Q: The target is a TfoX C-terminal domain-containing protein, possibly just one domain of it.

Target sequence: MSQLTNLPNIGKILEKQLNTVGIKTIEDLKEIGSKEAWLKIREIDDSACYNRLCGLEGAIQNIRWFDLSDKDKKDLKDFYQFCK

Starting nanobody, numbered sequentially: QVQLVESGGGLVQPGGSLRLSCVDSRSDLSSFEPNWYRQAPGKERELVAALLPSGLALYADSVKGRFTISRDNAKNTVYLQMRDLKPEDTAVYYCNLRNYRNPPYRPWGQGTQVTVSS

A model of the two together, with the target as the first chain:
């Protein structure tokens, strides 16, 4: 039984990518955080985009990525631009 | 009460060094993601260094190899060590401490001016 696909924004493909980089549970994802999880996924999938980063953060907060606050979206955008 | 206080700025010649400090006496610093931003006149505030919860440090391309972000949890202080400073590094520098696990937003401090000029 997968715990990650119980979270919003995380489907089977993203779950597999997270598992590949050593993130297997909700607790693992919350501990590492959306930013570092996204960096790890980008190392194995260079198509990781800003929306993927928002999806990971929304999953941690248990909301859809679209429902992230404007402050959180800006923080993630700053990080995305910083790393791209 | 307590807010972020940046210090350590000043006037320095190109090639020089400065160490900026940021203190916040309210929090266990180990639970925060310290960031340094800068804002040059007429420009938006930009992120220049970030320290992730794992301890991984990330830098803007324009400062890689020259700036080092660090923290001293005993002093509840975050540092930005700047070396080989260039005129384009001239800006007001701000620190920001973000608690990864959903704390209230911390307001920006007043910043510290760094001026690199002959």

A: All structures and binding effects here are computed predictions, not laboratory measurements.

Q: The first mutant changes the binder's phenylalanine 32 to tyrosine in CDR1 and asparagine 102 to aspartate in CDR3. Neither original residue steadily touches the target. Does this help or hurt?

A: Neither, by prediction, so the starting design remains the current lead. The new side chains also make no steady contact, which may explain the tie, although binder Arg98 gains a salt bridge to target Asp72.

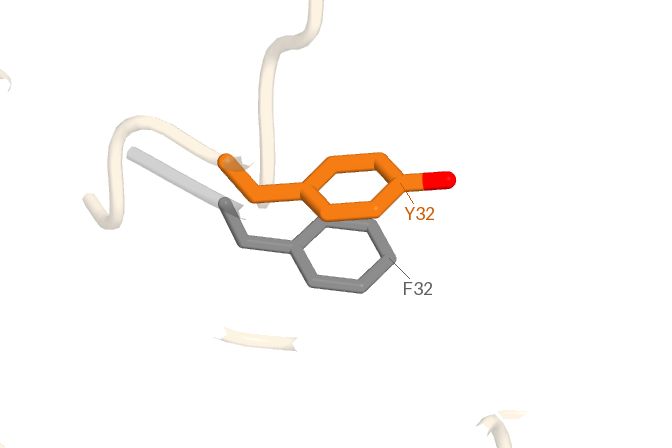
Phenylalanine 32 to tyrosine, with the old side chain gray and the new orange; target residues, blue in close-ups, are too distant to appear. The close-ups each come from a single predicted structure, whose polar contacts are dashed; the discussion ignores those that don't recur across predictions.

Q: Binder Leu58, in CDR2, rests against target Phe79 and Phe82. Would leucine 58 to arginine outcompete the current lead?

A: No, it would be expected to lose. No reliable binding pose emerges, probably because a charged side chain suits this greasy aromatic patch poorly.

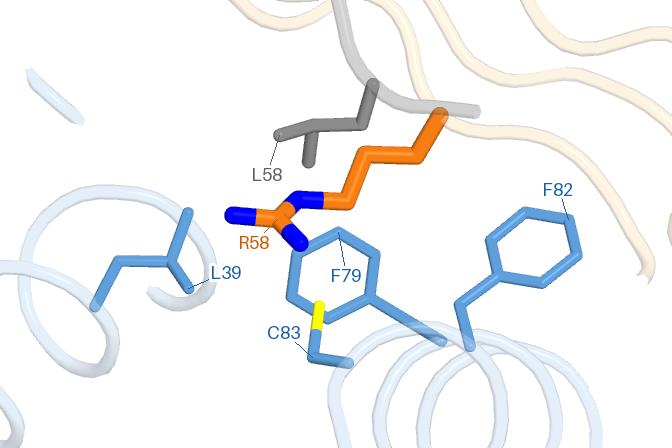
Leucine 58 to arginine, with target Leu39, Phe79, Phe82 and Cys83.

Q: Binder Ser54, in CDR2, hydrogen-bonds to target Glu36. Predict the consequence of serine 54 to aspartate.

A: Weaker engagement is predicted, with an uncertain pose. Aspartate would put a negative charge beside Glu36, and the two likely repel.

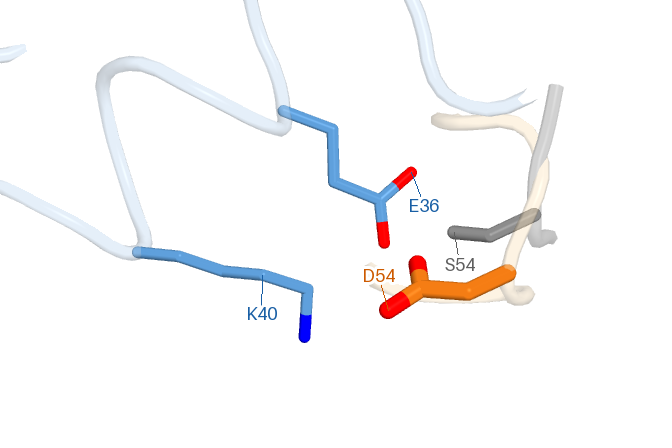
Serine 54 to aspartate, with target Glu36 and Lys40.

Q: Binder Glu33, in CDR1, forms a salt bridge with target Lys35, while binder Leu52, in CDR2, lies against target Glu36. With glutamate 33 to glutamine and leucine 52 to isoleucine, does the binder become less sticky?

A: Yes, less sticky in the prediction, and its placement is unclear. Glutamine gives up the charge pairing, and isoleucine branches closer to the backbone than leucine. Either could be responsible.

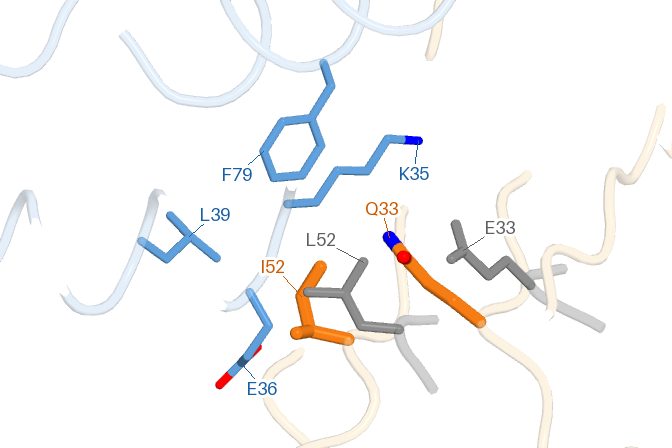
Leucine 52 to isoleucine and glutamate 33 to glutamine, with target Lys35, Glu36, Leu39 and Phe79.

Q: Do leucine 52 to tyrosine and tyrosine 59 to leucine help or hurt? In CDR2, Leu52 meets target Glu36, and Tyr59 only grazes target Phe82.

A: They are predicted to hurt, leaving no dependable pose. A ring may be too bulky at 52, though the substitution at 59 could also contribute.

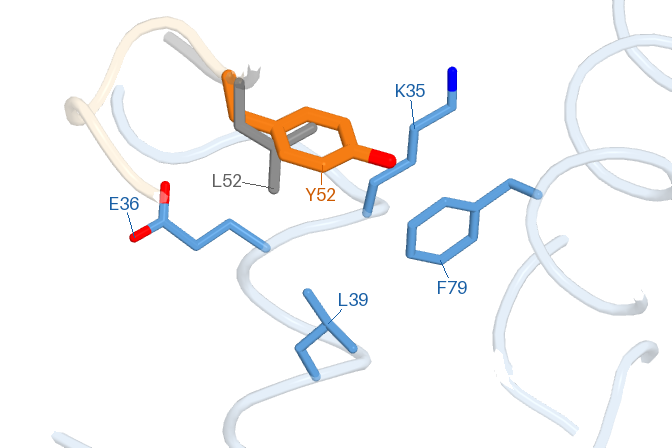
Leucine 52 to tyrosine, with target Lys35, Glu36, Leu39 and Phe79.

Q: In CDR3, binder Tyr100 hydrogen-bonds to the backbone of target Lys30 and leans on target Gly33, while binder Arg106 has no steady partner. Would tyrosine 100 to histidine with arginine 106 to aspartate outcompete the current lead?

A: Plausibly not; the predictions are evenly matched, so the lead stays. His100 keeps the Gly33 contact and bonds to the backbone of target Glu31 instead, and Asp106 remains unengaged. Binder Arg98 and Arg101 gain salt bridges to target Glu57 and Glu31, respectively, and binder Pro103 meets target Gln61. These additions bring no clear benefit.

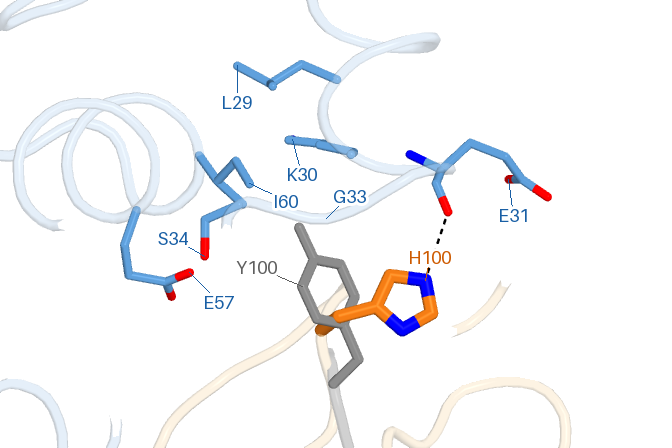
Tyrosine 100 to histidine, with target residues including Lys30, Glu31, Gly33 and Glu57.

Q: Predict the consequence of leucine 58 to asparagine, at the binder position touching target Phe79 and Phe82.

A: Probably weaker engagement, as modelled, without a trustworthy pose. Both a long charged residue and a small neutral polar one fare worse here, suggesting that the phenylalanines want a hydrophobic partner.

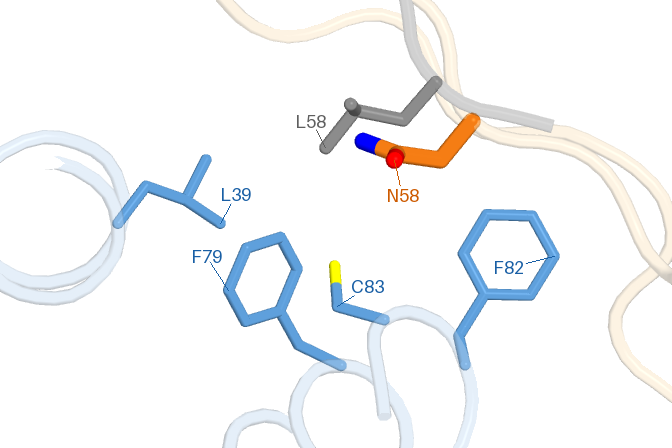
Leucine 58 to asparagine, with target Leu39, Phe79, Phe82 and Cys83.

Q: Binder Leu52 and Ser54 both contact target Glu36. Do leucine 52 to tyrosine and serine 54 to leucine make the binder less sticky?

A: Yes, it is predicted to be less sticky, and the pose is unresolved. Tyr52 now appears in two losing mutants, making it a suspect, but the effect of Leu54 cannot be separated out.

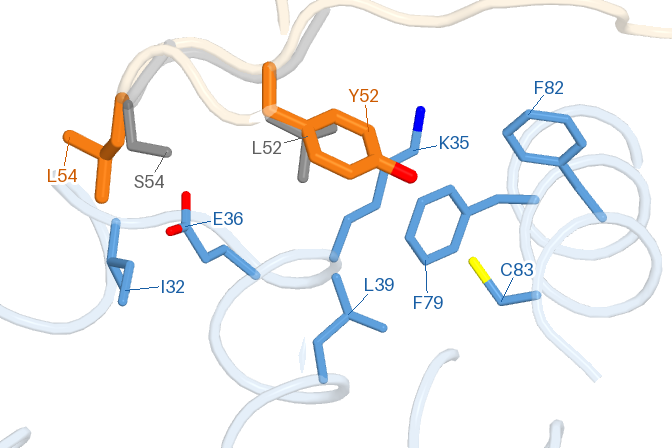
Leucine 52 to tyrosine and serine 54 to leucine, overlaid on the earlier pose, with target residues including Ile32, Lys35, Glu36 and Phe79.

Q: In CDR3, binder Arg101 brushes target Lys30, and binder Tyr105 lies against target Lys71. Do arginine 101 to lysine and tyrosine 105 to arginine help or hurt?

A: They hurt in the prediction, which finds no convincing pose. Arg105 would replace an aromatic surface with a positive charge next to Lys71, a plausible cost, though Lys101 may share the blame.

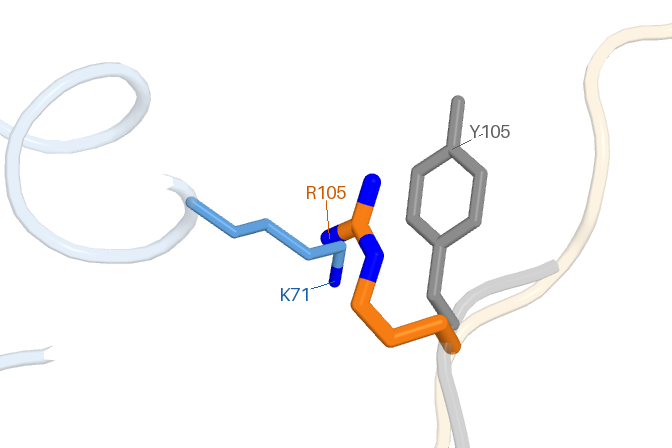
Tyrosine 105 to arginine, overlaid on the earlier pose, with target Lys71.

Q: Would leucine 52 to tryptophan with serine 54 to tyrosine, replacing two binder contacts with target Glu36, outcompete the current lead?

A: No, it is predicted to lose, and its position on the target is doubtful. Two large rings so close together may crowd the helix carrying Glu36.

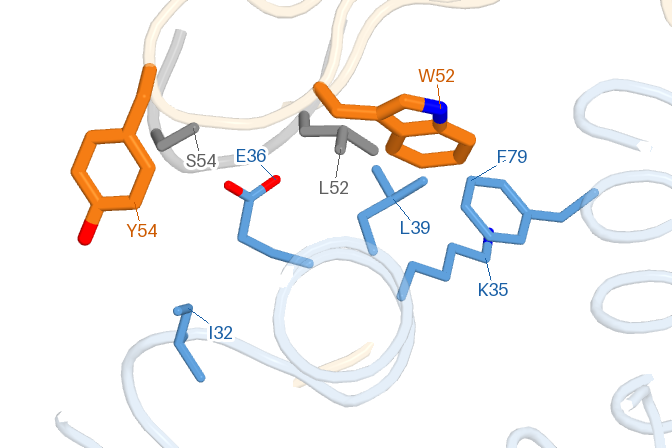
Leucine 52 to tryptophan and serine 54 to tyrosine, with target Ile32, Lys35, Glu36, Leu39 and Phe79.

Q: Predict the consequence of serine 54 to asparagine with tyrosine 105 to glutamine. The original residues contact target Glu36 and Lys71, respectively.

A: Weaker engagement is expected, with no settled pose. Asparagine can still hydrogen-bond, whereas glutamine lacks tyrosine's flat face for lysine to rest on. Losing the ring may matter, but neither substitution is isolated.

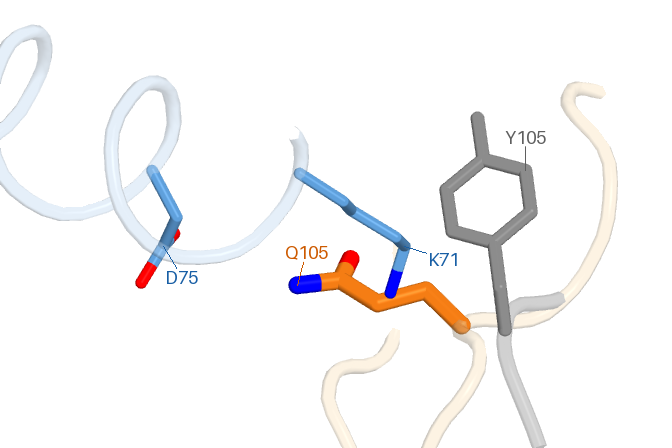
Tyrosine 105 to glutamine, overlaid on the earlier pose, with target Lys71 and Asp75.

Q: Binder Leu52 touches target Glu36, and binder Leu58 touches target Phe79 and Phe82. With leucine 52 to lysine and leucine 58 to methionine, is the binder less sticky?

A: Yes, less sticky by prediction, with an unreliable pose. Lysine might pair with Glu36, but it would also approach target Lys35. Methionine stays hydrophobic, yet may fit less snugly than leucine.

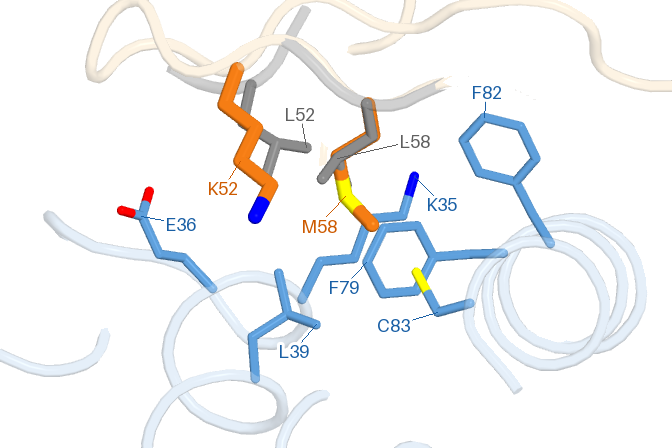
Leucine 52 to lysine and leucine 58 to methionine, overlaid on the earlier pose, with target residues including Lys35, Glu36, Phe79 and Phe82.

Q: Binder Tyr100 contacts target Lys30 and Gly33, and binder Arg101 skims Lys30. Do tyrosine 100 to leucine and arginine 101 to glycine help or hurt?

A: They are predicted to help, and this mutant becomes the current lead. Leu100 occupies a different site, against target Glu57, Asp72, Asp75 and Leu76. The Gly101 backbone hydrogen-bonds to Asp72, and binder Ala50 now meets target Phe82. Glycine's flexibility may let the loop seat leucine against Leu76 and the carbon portions of the acidic side chains, but the credit belongs to the pair.

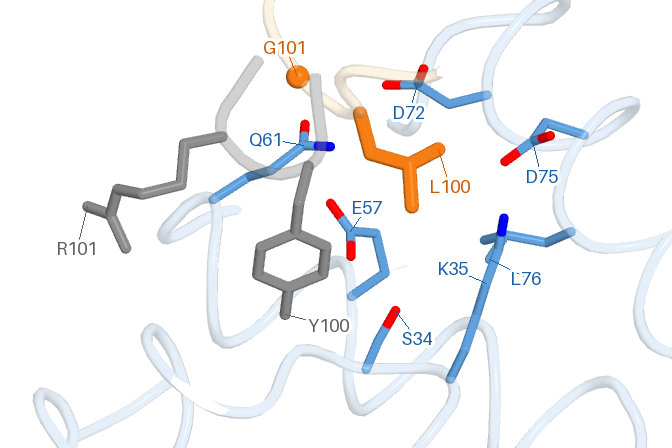
Tyrosine 100 to leucine and arginine 101 to glycine, with the old binder overlaid on the new pose and target residues including Glu57, Asp72, Asp75 and Leu76.

Q: Binder Leu52 now touches target Lys35 and Glu36, and Leu100 sits in its new site by target Leu76. Would leucine 52 to lysine with leucine 100 to asparagine outcompete the current lead?

A: No, it is predicted to lose by a wide margin, with no credible pose. Two hydrophobic contacts turn polar at once, and both substitutions could be costly.

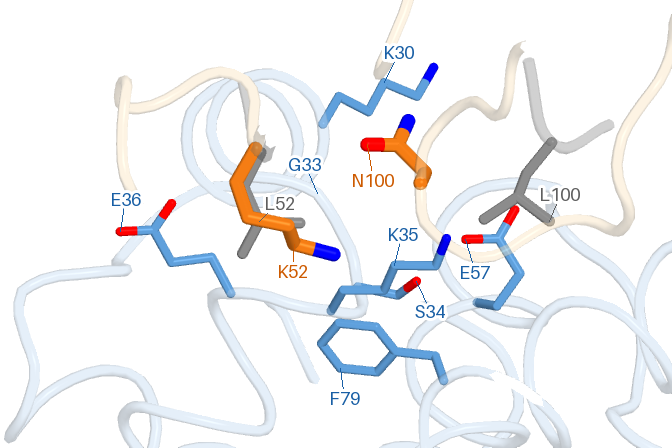
Leucine 100 to asparagine and leucine 52 to lysine, overlaid on the earlier pose, with target residues including Lys35, Glu36, Glu57 and Phe79.

Q: Binder Arg98, in CDR3, presses against target Asp75 and forms a salt bridge with it. Predict the consequence of arginine 98 to lysine.

A: Stronger engagement is predicted, making this the current lead. Lys98 still touches Asp75, though without the salt bridge, and binder Tyr105 gains a hydrogen bond to target Asp72. The slimmer cation may let the loop settle better, but the contacts alone don't establish why.

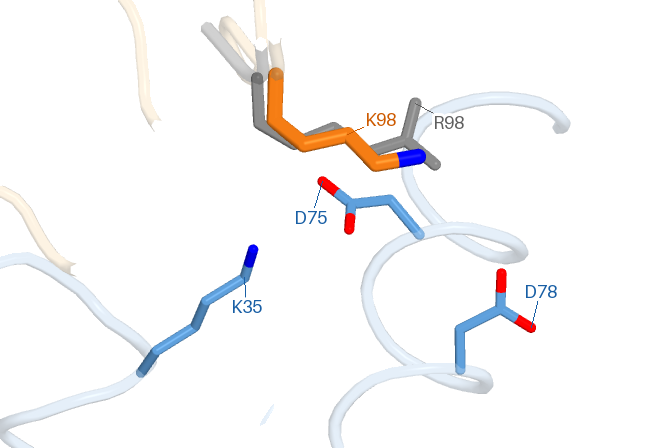
Arginine 98 to lysine, with target Lys35, Asp75 and Asp78.

Q: Binder Leu52 currently contacts target Lys35, Glu36 and Phe79, and binder Lys98 contacts target Asp75. Do leucine 52 to lysine and lysine 98 to leucine make the binder less sticky?

A: Yes, far less sticky in the prediction, and the pose is uncertain. Position 98 loses its positive charge beside an aspartate, while 52 gains one beside a lysine and a phenylalanine. Both look unfavorable, and every mutant carrying Lys52 loses.

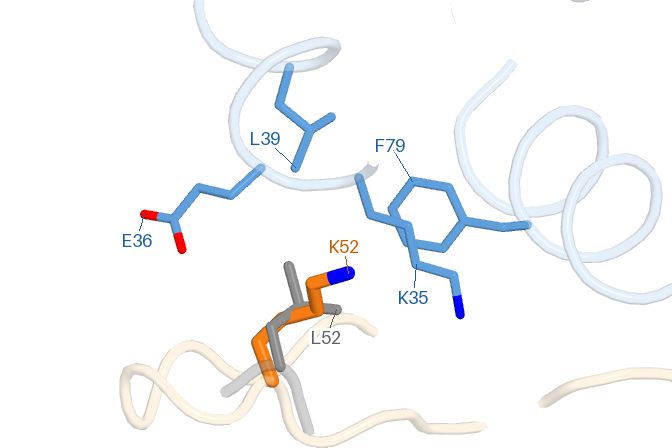
Leucine 52 to lysine, overlaid on the earlier pose, with target Lys35, Glu36, Leu39 and Phe79.

Q: Binder Ser54 hydrogen-bonds to target Glu36, and binder Tyr59 lightly touches target Phe82. Do serine 54 to leucine and tyrosine 59 to threonine help or hurt?

A: They help, by prediction, giving a new lead. Leu54 trades the hydrogen bond for packing against target Glu31 and Ile32, Thr59 remains peripheral, and binder Lys98 forms a salt bridge with target Asp75. The hydrophobic contact with Ile32 is a plausible reason, though Leu54 is never tried alone. Its earlier loss may reflect the accompanying Tyr52 or the different CDR3.

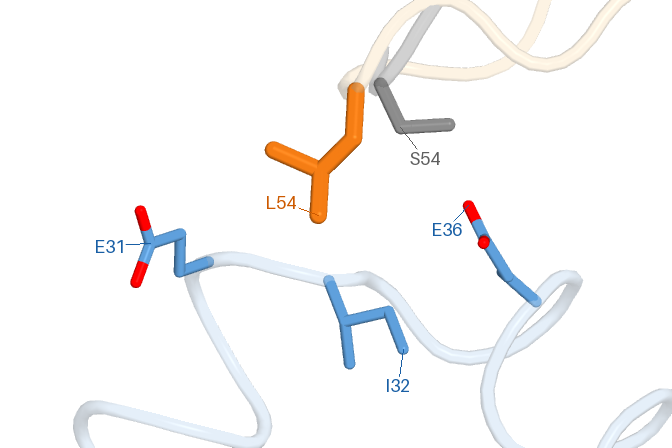
Serine 54 to leucine, with target Glu31, Ile32 and Glu36.

Q: Which design comes out best overall?

A: That last mutant, which carries Leu54, Thr59, Lys98, Leu100 and Gly101. It is predicted to bind far better than the starting design, with a confidently modelled interface.

Final sequence: QVQLVESGGGLVQPGGSLRLSCVDSRSDLSSFEPNWYRQAPGKERELVAALLPLGLALTADSVKGRFTISRDNAKNTVYLQMRDLKPEDTAVYYCNLKNLGNPPYRPWGQGTQVTVSS

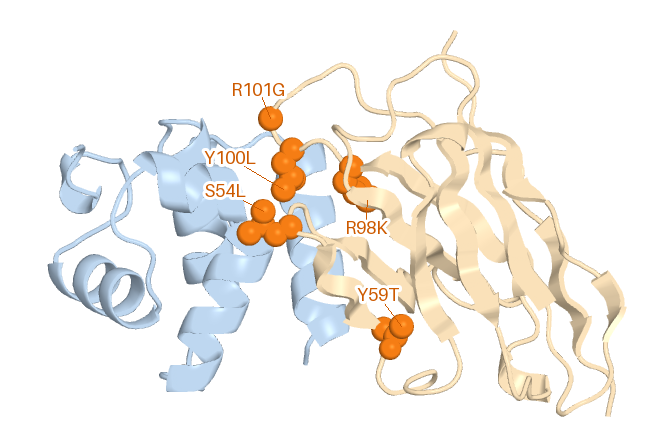
The final complex, with the target pale blue, the binder pale orange and side chains that differ from the start as orange spheres.

Q: What does this target want from a binder?

A: The predictions favor hydrophobic cover for target Phe79 and Phe82. Binder Leu58 touches both, with Ala50 and framework residues Leu47 and Ala60 around Phe82. They also favor leucine at binder 52, against target Lys35, Glu36 and Phe79, and at 54, by target Ile32. Binder Leu56 adds packing on Glu36.

On the target's acidic stretch, they favor binder Leu100 beside target Leu76, paired with Gly101 bonding to Asp72, and a lysine at 98 facing Asp75. Binder Tyr105 lies on target Lys71 and bonds to Asp72, framework Tyr37 bonds to target Asp78, and binder Glu33 pairs with target Lys35.

The predictions disfavor arginine or asparagine at binder 58 and aspartate at 54. Replacing Leu52 or Tyr105, making 100 an asparagine, or removing the charge at 33 or 98 also looks risky, although that evidence comes only from paired substitutions.